Researcher: The target is alkylmercury lyase from Mycobacteriaceae: MADQFANAPESPATAAQQLPPTIRELHRAVLRRFLDHGRCHRDDLRKTANALGVELDDALYRLESDDLVHTAADGHIEVAYPFSGRPTTHIVHLTGHPPVAAMCAIDALGIPLMSGSDGVIYSADPVSQTRIQIQRHGSDWIWQPASAVVVISRTDCCGTLANTACESITFHTTAQDAQAHLDSHPELRGVILGQADAIAVAASVFGSLLAADQTTSPD
The starting nanobody is: QVQLQESGGGLVQPGGSLRLSCSASGSNFSLYSMGWYRQALGKQRELVANINVGGGTDYIDSVKGRFTISRDNAKNMVYLQMNSLKPEDTAVYFCNALRINPRNIFDFEEYWGQGTQVTVSS

Structure prediction before any mutation:
Amino acid sequence: MADQFANAPESPATAAQQLPPTIRELHRAVLRRFLDHGRCHRDDLRKTANALGVELDDALYRLESDDLVHTAADGHIEVAYPFSGRPTTHIVHLTGHPPVAAMCAIDALGIPLMSGSDGVIYSADPVSQTRIQIQRHGSDWIWQPASAVVVISRTDCCGTLANTACESITFHTTAQDAQAHLDSHPELRGVILGQADAIAVAASVFGSLLAADQTTSPD
Amino acid sequence: QVQLQESGGGLVQPGGSLRLSCSASGSNFSLYSMGWYRQALGKQRELVANINVGGGTDYIDSVKGRFTISRDNAKNMVYLQMNSLKPEDTAVYFCNALRINPRNIFDFEEYWGQGTQVTVSS
């Protein structure tokens, strides 16, 4: 992969596929902590790490190196894509689960897809502050407003391509509002995704992270 | 590289119909999400309709029930059937092709056609 155009980390699905199997199991344990409790502390992982035979510090270091999990100095997990351990504008409430924060718009769409669960996403257009709500029921998605779209953007200022954080992946109330946002920020290079495209991207990035073969074998 | 060429624009009476076509060359057409945008004089370009790789479609509210997007991957064509045209539909219509790299979603490709004029007037 040519590094000169890859200023952002690889997608979580791609990065996770490259993990050693025991580290990948620990990664899934982090994601399940967020689903079940809305948060995760490194101490919550100690029993799992012991059962897997991995050194917890080494496993977390590897996960941070691959940009999958980031631990704060106090031991709380502050990033575990698609989840945020810190407040964000994107809140996902899955049926039967506590509310969780998502890192960005695609992450928010990814959480119900990754978990296979129905739920509601609460977010907003970052320019107008207009609320955006997305409901999932099976294969059906209802976006409010129905005109809402997603922008994926990255900085292209002054010949420098910098990593774009998840705050550059945003919901907008209309494609016109999305285009106006991009036009008013000439430093950005971005694309507007319709709803079906945004869901497909979210599925490709996050859908396999908790794949059924990892929830397996009763003993 | 993908090159896109629109056709089928023109002058039509209110209530009339037009069918826009977009031919694509130079790439694996079936891997692209295809869309139609329009730009009226003095306005920003807006999405009109989109059809993704899997055939899922999106429309803006003002054209739902009147416009239909479709694609023919064997012929590298995307179409916009526009029925019940209104003066507000007057614009230059652009074909758009978009591919998102699932390994790095900030690695995206986007291509535009030159546009075709649609004028709805008595």
């Amino acid at each position: 992969m040519a590094d000169q155009f890859a200023n952002a980390p690889e997608s979580p699905a791609t990065a996770a596929q490259q993990l050693p199997p025991t580290i990948r199991e620990l990664h899934r344990a982090v994601l399940r902590r967020f689903l079940d409790h809305g948060r995760c502390h490194r101490d919550d992982l100690r029993k799992t790490a012991n059962a897997l035979g991995v050194e917890l510090d080494d496993a977390l270091y590897r996960l941070e190196s691959d940009d999958l999990v980031h631990t704060a100095a106090d031991g709380h997990i502050e990033v575990a894509y698609p989840f945020s351990g810190r407040p964000t504008t994107h809140i996902v409430h899955l049926t039967g689960h506590p509310p969780v924060a998502a890192m960005c718009a695609i992450d928010a769409l990814g959480i119900p897809l990754m978990s296979g669960s129905d739920g509601v996403i609460y977010s907003a257009d970052p320019v107008s502050q207009t609320r955006i709500q997305i409901q999932r029921h099976g294969s059906d998605w209802i976006w409010q407003p129905a005109s809402a779209v997603v922008v994926i953007s990255r900085t292209d200022c002054c010949g420098t391509l910098a990593n774009t954080a998840c705050e550059s992946i945003t919901f907008h109330t209309t494609a016109q509002d999305a285009q106006a946002h991009l036009d008013s920020h000439p430093e950005l290079r971005g694309v507007i995704l319709g709803q079906a495209d945004a869901i497909a991207v979210a599925a490709s990035v996050f859908g396999s992270l908790l794949a059924a073969d990892q929830t397996t074998s009763p003993d | 590289q993908v090159q896109l060429q629109e056709s089928g624009g023109g002058l039509v009476q209110p209530g009339g119909s037009l069918r826009l076509s977009c031919s694509a060359s130079g790439s694996n057409f079936s891997l692209y999400s295809m869309g139609w945008y329009r730009q009226a004089l003095g306005k920003q370009r807006e999405l009109v309709a989109n059809i993704n790789v899997g055939g899922g479609t999106d429309y803006i509210d003002s054209v739902k029930g009147r416009f239909t997007i479709s694609r023919d991957n064997a012929k590298n064509m995307v179409y916009l059937q526009m029925n019940s045209l209104k003066p507000e539909d007057t614009a230059v219509y652009f074909c758009n092709a978009l591919r998102i790299n699932p390994r790095n979603i900030f690695d995206f490709e986007e291509y535009w056609g030159q546009g075709t004029q649609v004028t709805v007037s008595s």
Where do they meet?

Modeller: The nanobody's CDR3 lies across target strands bearing Ile152, Arg154 and Val191, and reaches the target's Ser11 loop. CDR1 and CDR2 meet a target helix around Ala196 and Asp197. Numbering is sequential along each chain; substituted residues are the nanobody's, and the partners they touch are the target's. All structures and outcomes here come from computation, not experiment.

Researcher: Take Arg103 to Leu with Phe108 to Trp. Arg103 hydrogen-bonds to Ser11, backbone to backbone, and Phe108 rests on Ile152 and Arg189 through Val191.

Modeller: Predicted binding is weaker. Leu103 keeps that bond and adds Thr14, while Trp108 extends to Ser153 and Arg154. However, the nanobody's Pro102 loses its bond to Ser11, so the gains may come at the expense of the loop's fit.

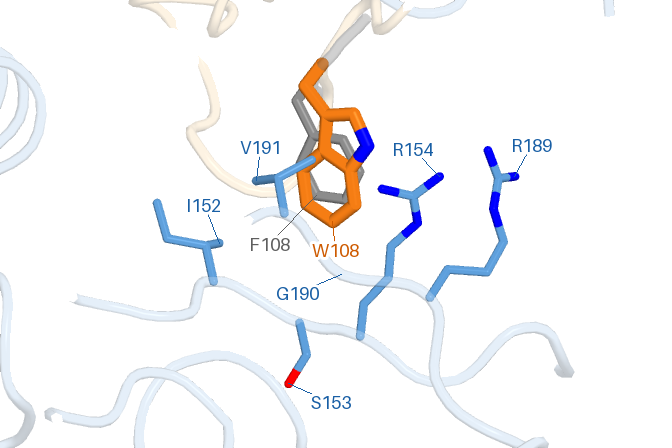
Phe108 to Trp near target Ile152, Arg154 and Val191, with the old side chain gray, the new one orange and target residues blue. In every panel, a dashed line is a polar contact in that particular model; only those that persist from model to model count as bonds in the text.

Researcher: What about Asp58 to Leu and Leu98 to Arg? Asp58 hydrogen-bonds to the backbone of Gln195 and Ala196; Leu98 sits against Val191 and Leu193.

Modeller: That candidate ranks far lower. The nanobody shifts, Leu58 lands on Val149 and Ala175, and Arg98 retains only Val191. Leucine's side chain cannot hydrogen-bond, and arginine brings charge to a greasy patch; either could be costly.

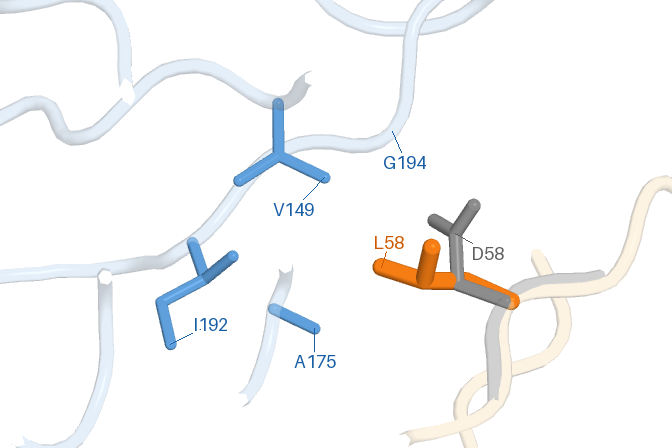
Asp58 to Leu near target Val149 and Ala175, with the old binder laid onto the new pose.

Researcher: And those same positions as Asp58 to Pro and Leu98 to Asp, plus Ser33 to Phe? Ser33 hydrogen-bonds to Asp197.

Modeller: Predicted binding is much weaker, and no reliable placement emerges. Plausibly, the candidate sacrifices polar bonds to the helix while pressing a carboxylate against hydrophobic residues.

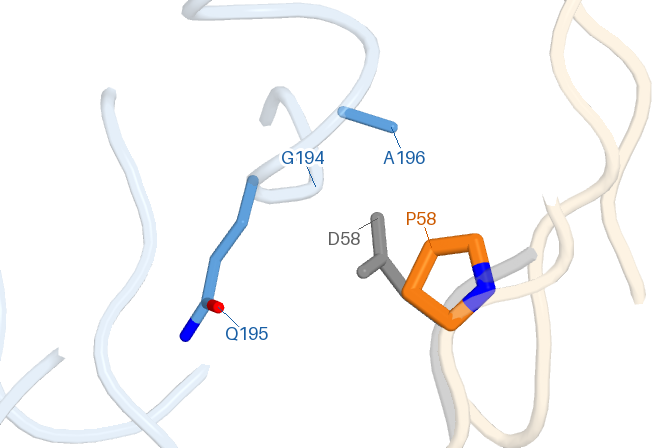
Asp58 to Pro near target Gln195 and Ala196, with the variant laid onto the earlier pose.

Researcher: Consider Asn50 to Leu and Glu110 to Gln. Asn50 also hydrogen-bonds to Asp197, and Glu110 leans on Val191.

Modeller: This pair is predicted to improve binding and becomes the incumbent. Leu50 only grazes Gly194, and Gln110 brushes Gly190 and Val191. The nanobody's Gln44 gains contact with Asp183, while its Asp58 loosens from the helix. These contacts hardly explain the gain, though removing a charge beside Val191 may help.

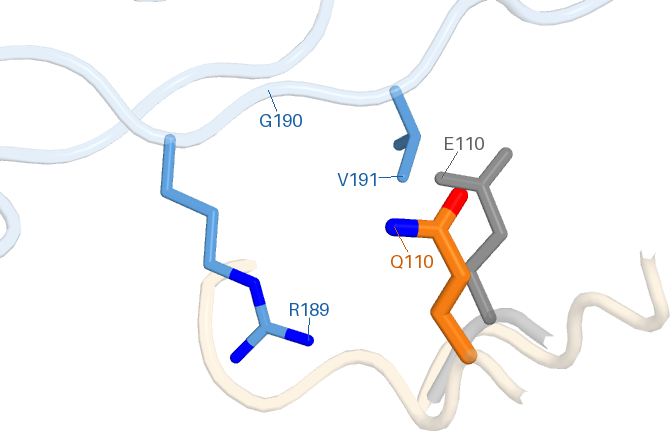
Glu110 to Gln beside target Arg189, Gly190 and Val191.

Researcher: How about Ile105 to Val with Phe108 to Pro? Both touch Ile152, and Phe108 now covers Arg154 as well as Arg189 through Val191.

Modeller: It ranks lower than the incumbent. Val105 still meets Ile152, but Pro108 scarcely reaches Val191. Losing the ring's broad coverage is the likelier cause.

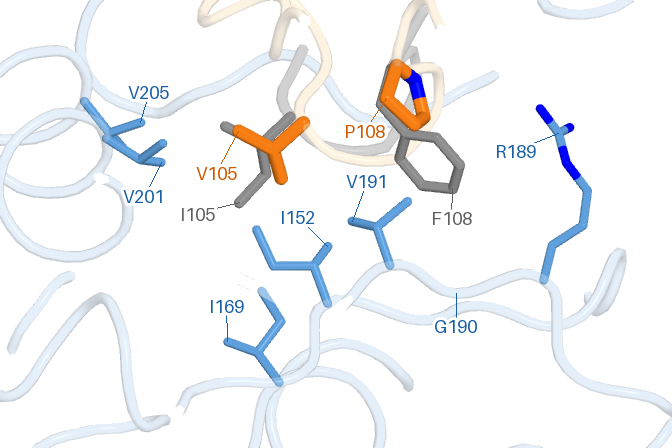
Phe108 to Pro and Ile105 to Val, with target Ile152, Val191 and Val201.

Researcher: Suppose we combine Leu98 to Ile, Asn104 to Phe and Phe108 to Asp. Leu98 contacts Val191, Asn104 skims Ala8, Pro9 and Ser11, and Phe108 spans the strands.

Modeller: The combination is predicted to impair binding severely, leaving the complex's arrangement uncertain. A small charged group replacing the ring at 108 is a natural suspect, but its effect is not isolated.

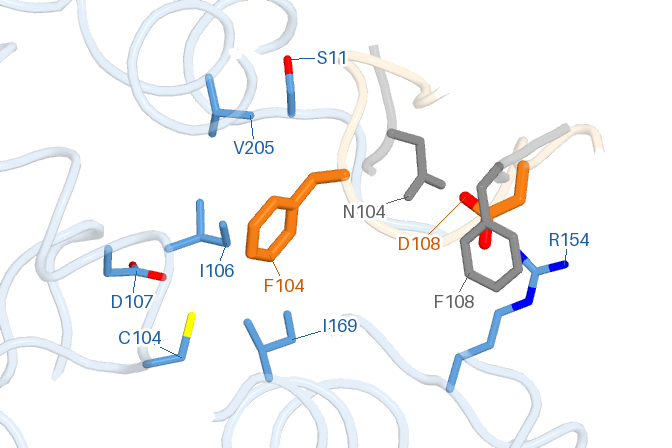
Phe108 to Asp and Asn104 to Phe, with target Ser11, Arg154 and Ile169.

Researcher: What of Arg103 to Tyr and Phe108 to His? Arg103 has its Ser11 bond and now touches Thr14; Phe108 has the same strand contacts.

Modeller: Predicted binding is far weaker. Tyr103 keeps the backbone bond but leaves Thr14, and the nanobody's Pro102 loses its bond to Ser11. His108 holds only Val191, suggesting that a smaller, more polar ring covers this surface poorly.

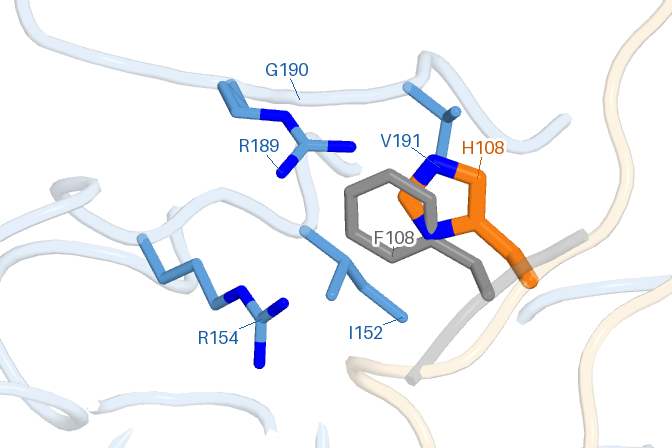
Phe108 to His near target Ile152, Arg154 and Val191.

Researcher: Try Asp58 to Leu with Ile100 to Val. Asp58 now only brushes Gly194 and Gln195, while Ile100 nestles against Leu193 and Val201.

Modeller: This ranks much lower. Leu58 makes faint contact with Ala148 and Val149, and the shorter Val100 keeps Val201 but loses Leu193. Both candidates carrying Leu58 fare badly, which casts suspicion on it, although neither tests it alone.

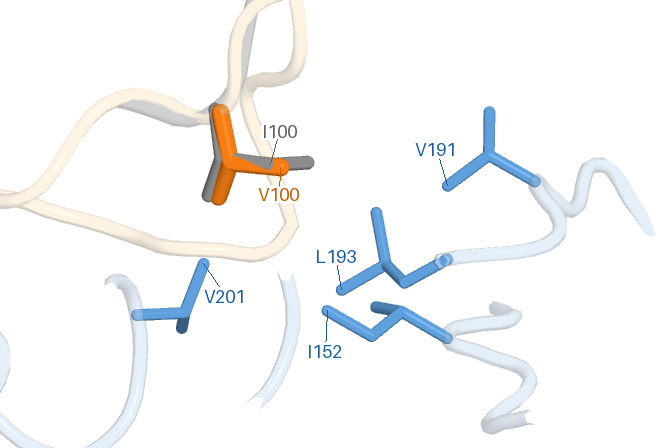
Ile100 to Val near target Leu193 and Val201.

Researcher: And Ile100 to Leu with Phe106 to Leu? Ile100 bridges Leu193 and Val201. Phe106 lies on Ile152, Ser153, Arg154 and Ile169, with its backbone bonded to Arg154.

Modeller: They are predicted to impair binding. Leu100 keeps only Leu193. Leu106 preserves the backbone bond and meets Ala165 and Ile169, but no longer packs along the strand. Even with a new bond from the nanobody's Asn52 to Asp197, the candidate loses out, so shape probably matters as well as hydrophobicity.

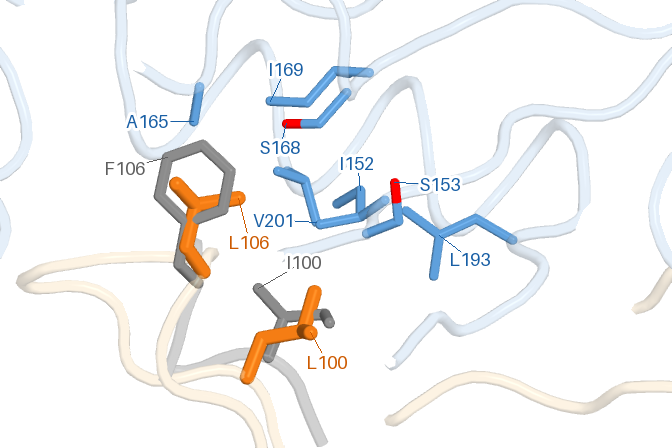
Phe106 to Leu and Ile100 to Leu, with target Ile152, Ile169, Leu193 and Val201.

Researcher: What happens with Phe106 to Gly, at that same Ile152 and Ile169 patch, plus Gln110 to Glu? Gln110 lightly touches Gly190 and Val191.

Modeller: The candidate falls far down the ranking and has no dependable pose. The starting design docks with Glu110, so suspicion rests mainly on glycine, which removes the ring and makes the loop more flexible.

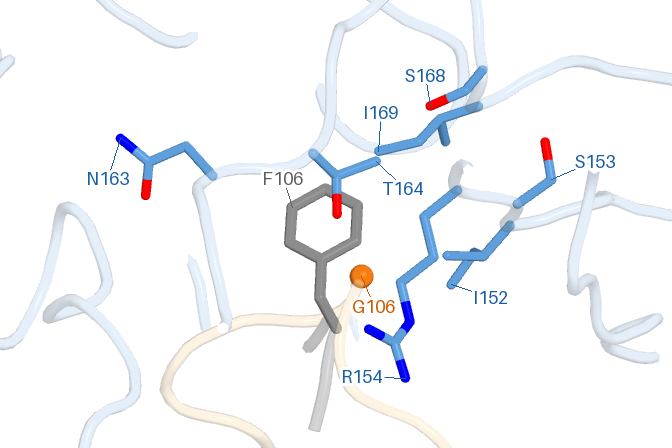
Phe106 to Gly near target Ile152, Arg154 and Ile169.

Researcher: Take Ser33 to Asn and Ile105 to Thr. Ser33 bonds to Asp197, and Ile105 presses on Ile152.

Modeller: Predicted binding is much weaker, without a trustworthy docking position. Asparagine may be too long for serine's bond, and threonine puts a hydroxyl into a hydrophobic contact. Their effects cannot be separated.

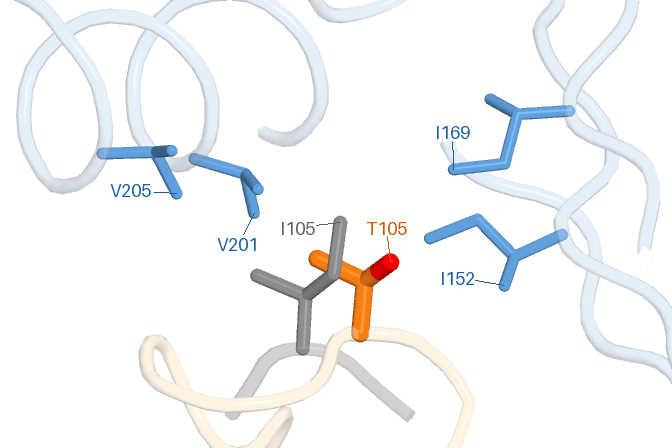
Ile105 to Thr among target Ile152, Ile169, Val201 and Val205.

Researcher: What about Ser33 to Lys, opposite Asp197, with Leu98 to Trp, where leucine touches Val191?

Modeller: That ranks far lower, and its placement is unresolved. Lysine could in principle pair with aspartate, but both replacements are larger and may crowd the interface.

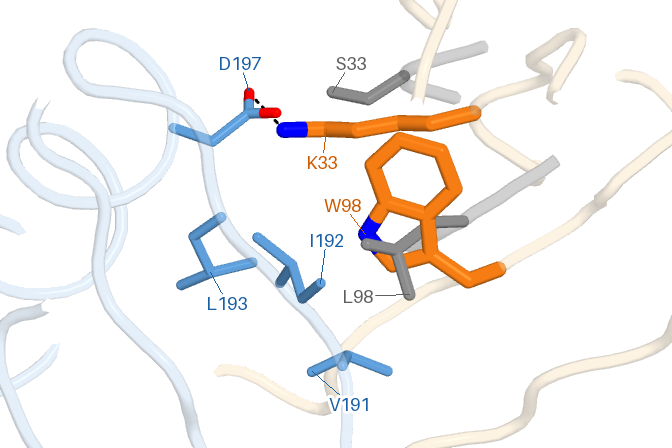
Leu98 to Trp and Ser33 to Lys, with target Val191, Leu193 and Asp197.

Researcher: Consider Asn28 to Gly and Val53 to Thr. Asn28 has no persistent partner, and Val53 just grazes Asp197.

Modeller: Predicted binding is essentially unchanged, so the incumbent stays. Gly28 remains uninvolved, and Thr53 has the same faint contact. Both positions appear peripheral.

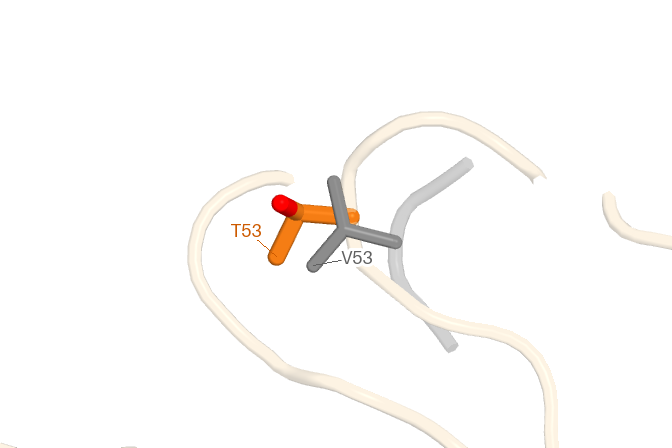
Val53 to Thr, with no target residue close enough to be drawn.

Researcher: And Gly56 to Thr with Phe108 to Trp? Gly56 makes no lasting contact; Phe108 covers Ile152, Arg154 and Arg189 through Val191.

Modeller: Predicted binding is stronger, and both substitutions carry forward. Thr56 supplies a side chain that rests on Ala196, while Trp108 keeps the ring's contacts and adds Ser153. The added packing may explain the gain, but Trp108 also appears in the weaker candidate with Leu103, so it cannot simply take the credit.

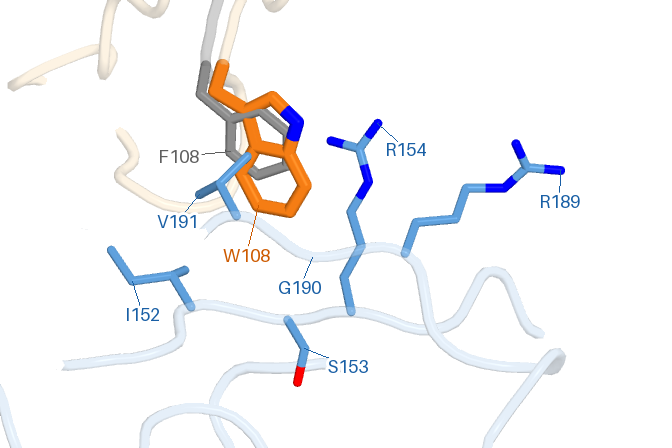
Phe108 to Trp against target Ile152, Ser153, Arg154 and Val191.

Researcher: How about Arg99 to Tyr, Asp107 to Asn and Trp108 to Phe? Arg99 has no steady partner, Asp107 touches Phe5, and Trp108 spans the strands.

Modeller: This ranks higher and becomes the incumbent. Tyr99 makes no regular contact, Asn107 brushes Met1 and Arg154, and Phe108 gives up only Ser153. The nanobody's Gln110 settles onto Val191. The contacts offer no clear explanation, but tryptophan is evidently dispensable here.

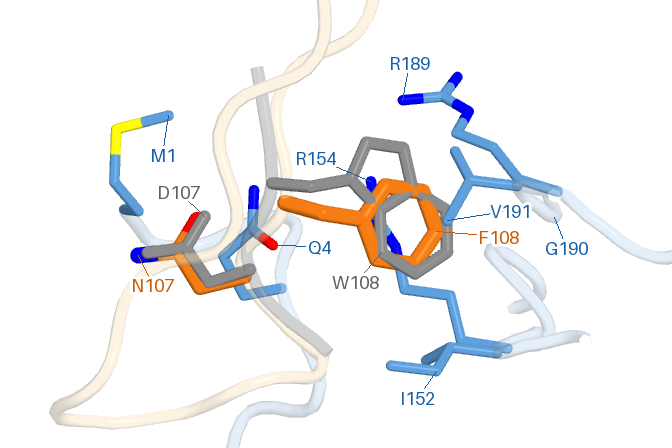
Trp108 to Phe and Asp107 to Asn, with target Met1, Ile152, Arg154 and Val191.

Researcher: Take Leu50 to Asn, Phe106 to Gly and Asn107 to Asp. Leu50 skims Gly194; Phe106 sits on Ile152, Arg154 and Ile169; Asn107 grazes Met1 and Arg154.

Modeller: These are predicted to impair binding greatly. Asn50 regains its bond to Asp197, Asp107 returns to Phe5, and the nanobody's Asp58 bonds to Ala196 again. Gly106 keeps the backbone bond to Arg154 but none of the packing. The restored polar contacts apparently cannot compensate for the missing ring.

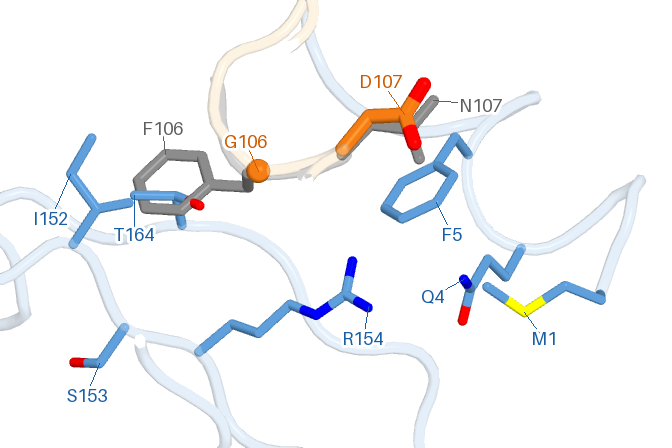
Phe106 to Gly and Asn107 to Asp, with target Phe5, Ile152 and Arg154.

Researcher: Which design comes out best overall?

Modeller: The one carrying Asn50 to Leu, Gly56 to Thr, Arg99 to Tyr, Asp107 to Asn and Glu110 to Gln. Its predicted binding is far stronger than the start's, with a confidently modelled interface. Its sequence is: QVQLQESGGGLVQPGGSLRLSCSASGSNFSLYSMGWYRQALGKQRELVALINVGGTTDYIDSVKGRFTISRDNAKNMVYLQMNSLKPEDTAVYFCNALYINPRNIFNFEQYWGQGTQVTVSS

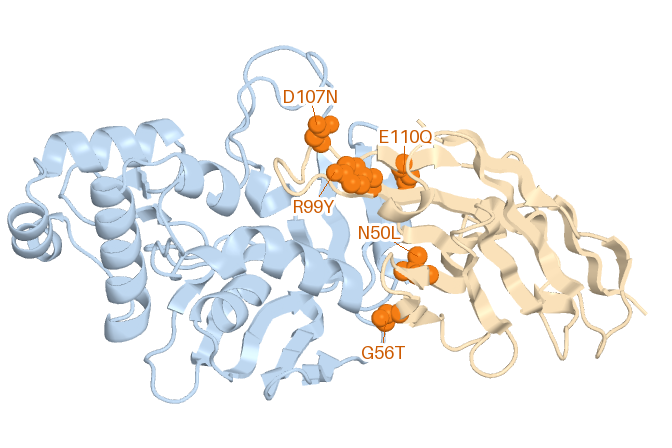
The whole final complex, with the target pale blue, the nanobody pale orange and side chains that differ from the start as orange spheres.

Researcher: So what does this target want from a binder?

Modeller: The predictions favor a hydrophobic CDR3 fitted to the target's strands: Phe106 on Ile152, Arg154 and Ile169, and Phe or Trp at 108 reaching across to Val191. Alongside them, Leu98 meets Val191, Ile100 meets Val201, and Ile105 touches Ile152 and Val201. The backbones of the nanobody's Pro102 and Arg103 hold target Ser11. At the helix, the favored design has a small hydrogen-bond donor, Ser33, facing Asp197, and Thr56 on Ala196. It also has neutral amides at 107 and 110, and Leu50 despite the hydrogen bond that forfeits.

Because substitutions come in groups, individual preferences remain inferences. Still, the predictions argue against shrinking the phenylalanines at 106 and 108, putting charge or bulk at 98, enlarging Ser33, trimming the isoleucines at 100 and 105, or placing leucine at 58.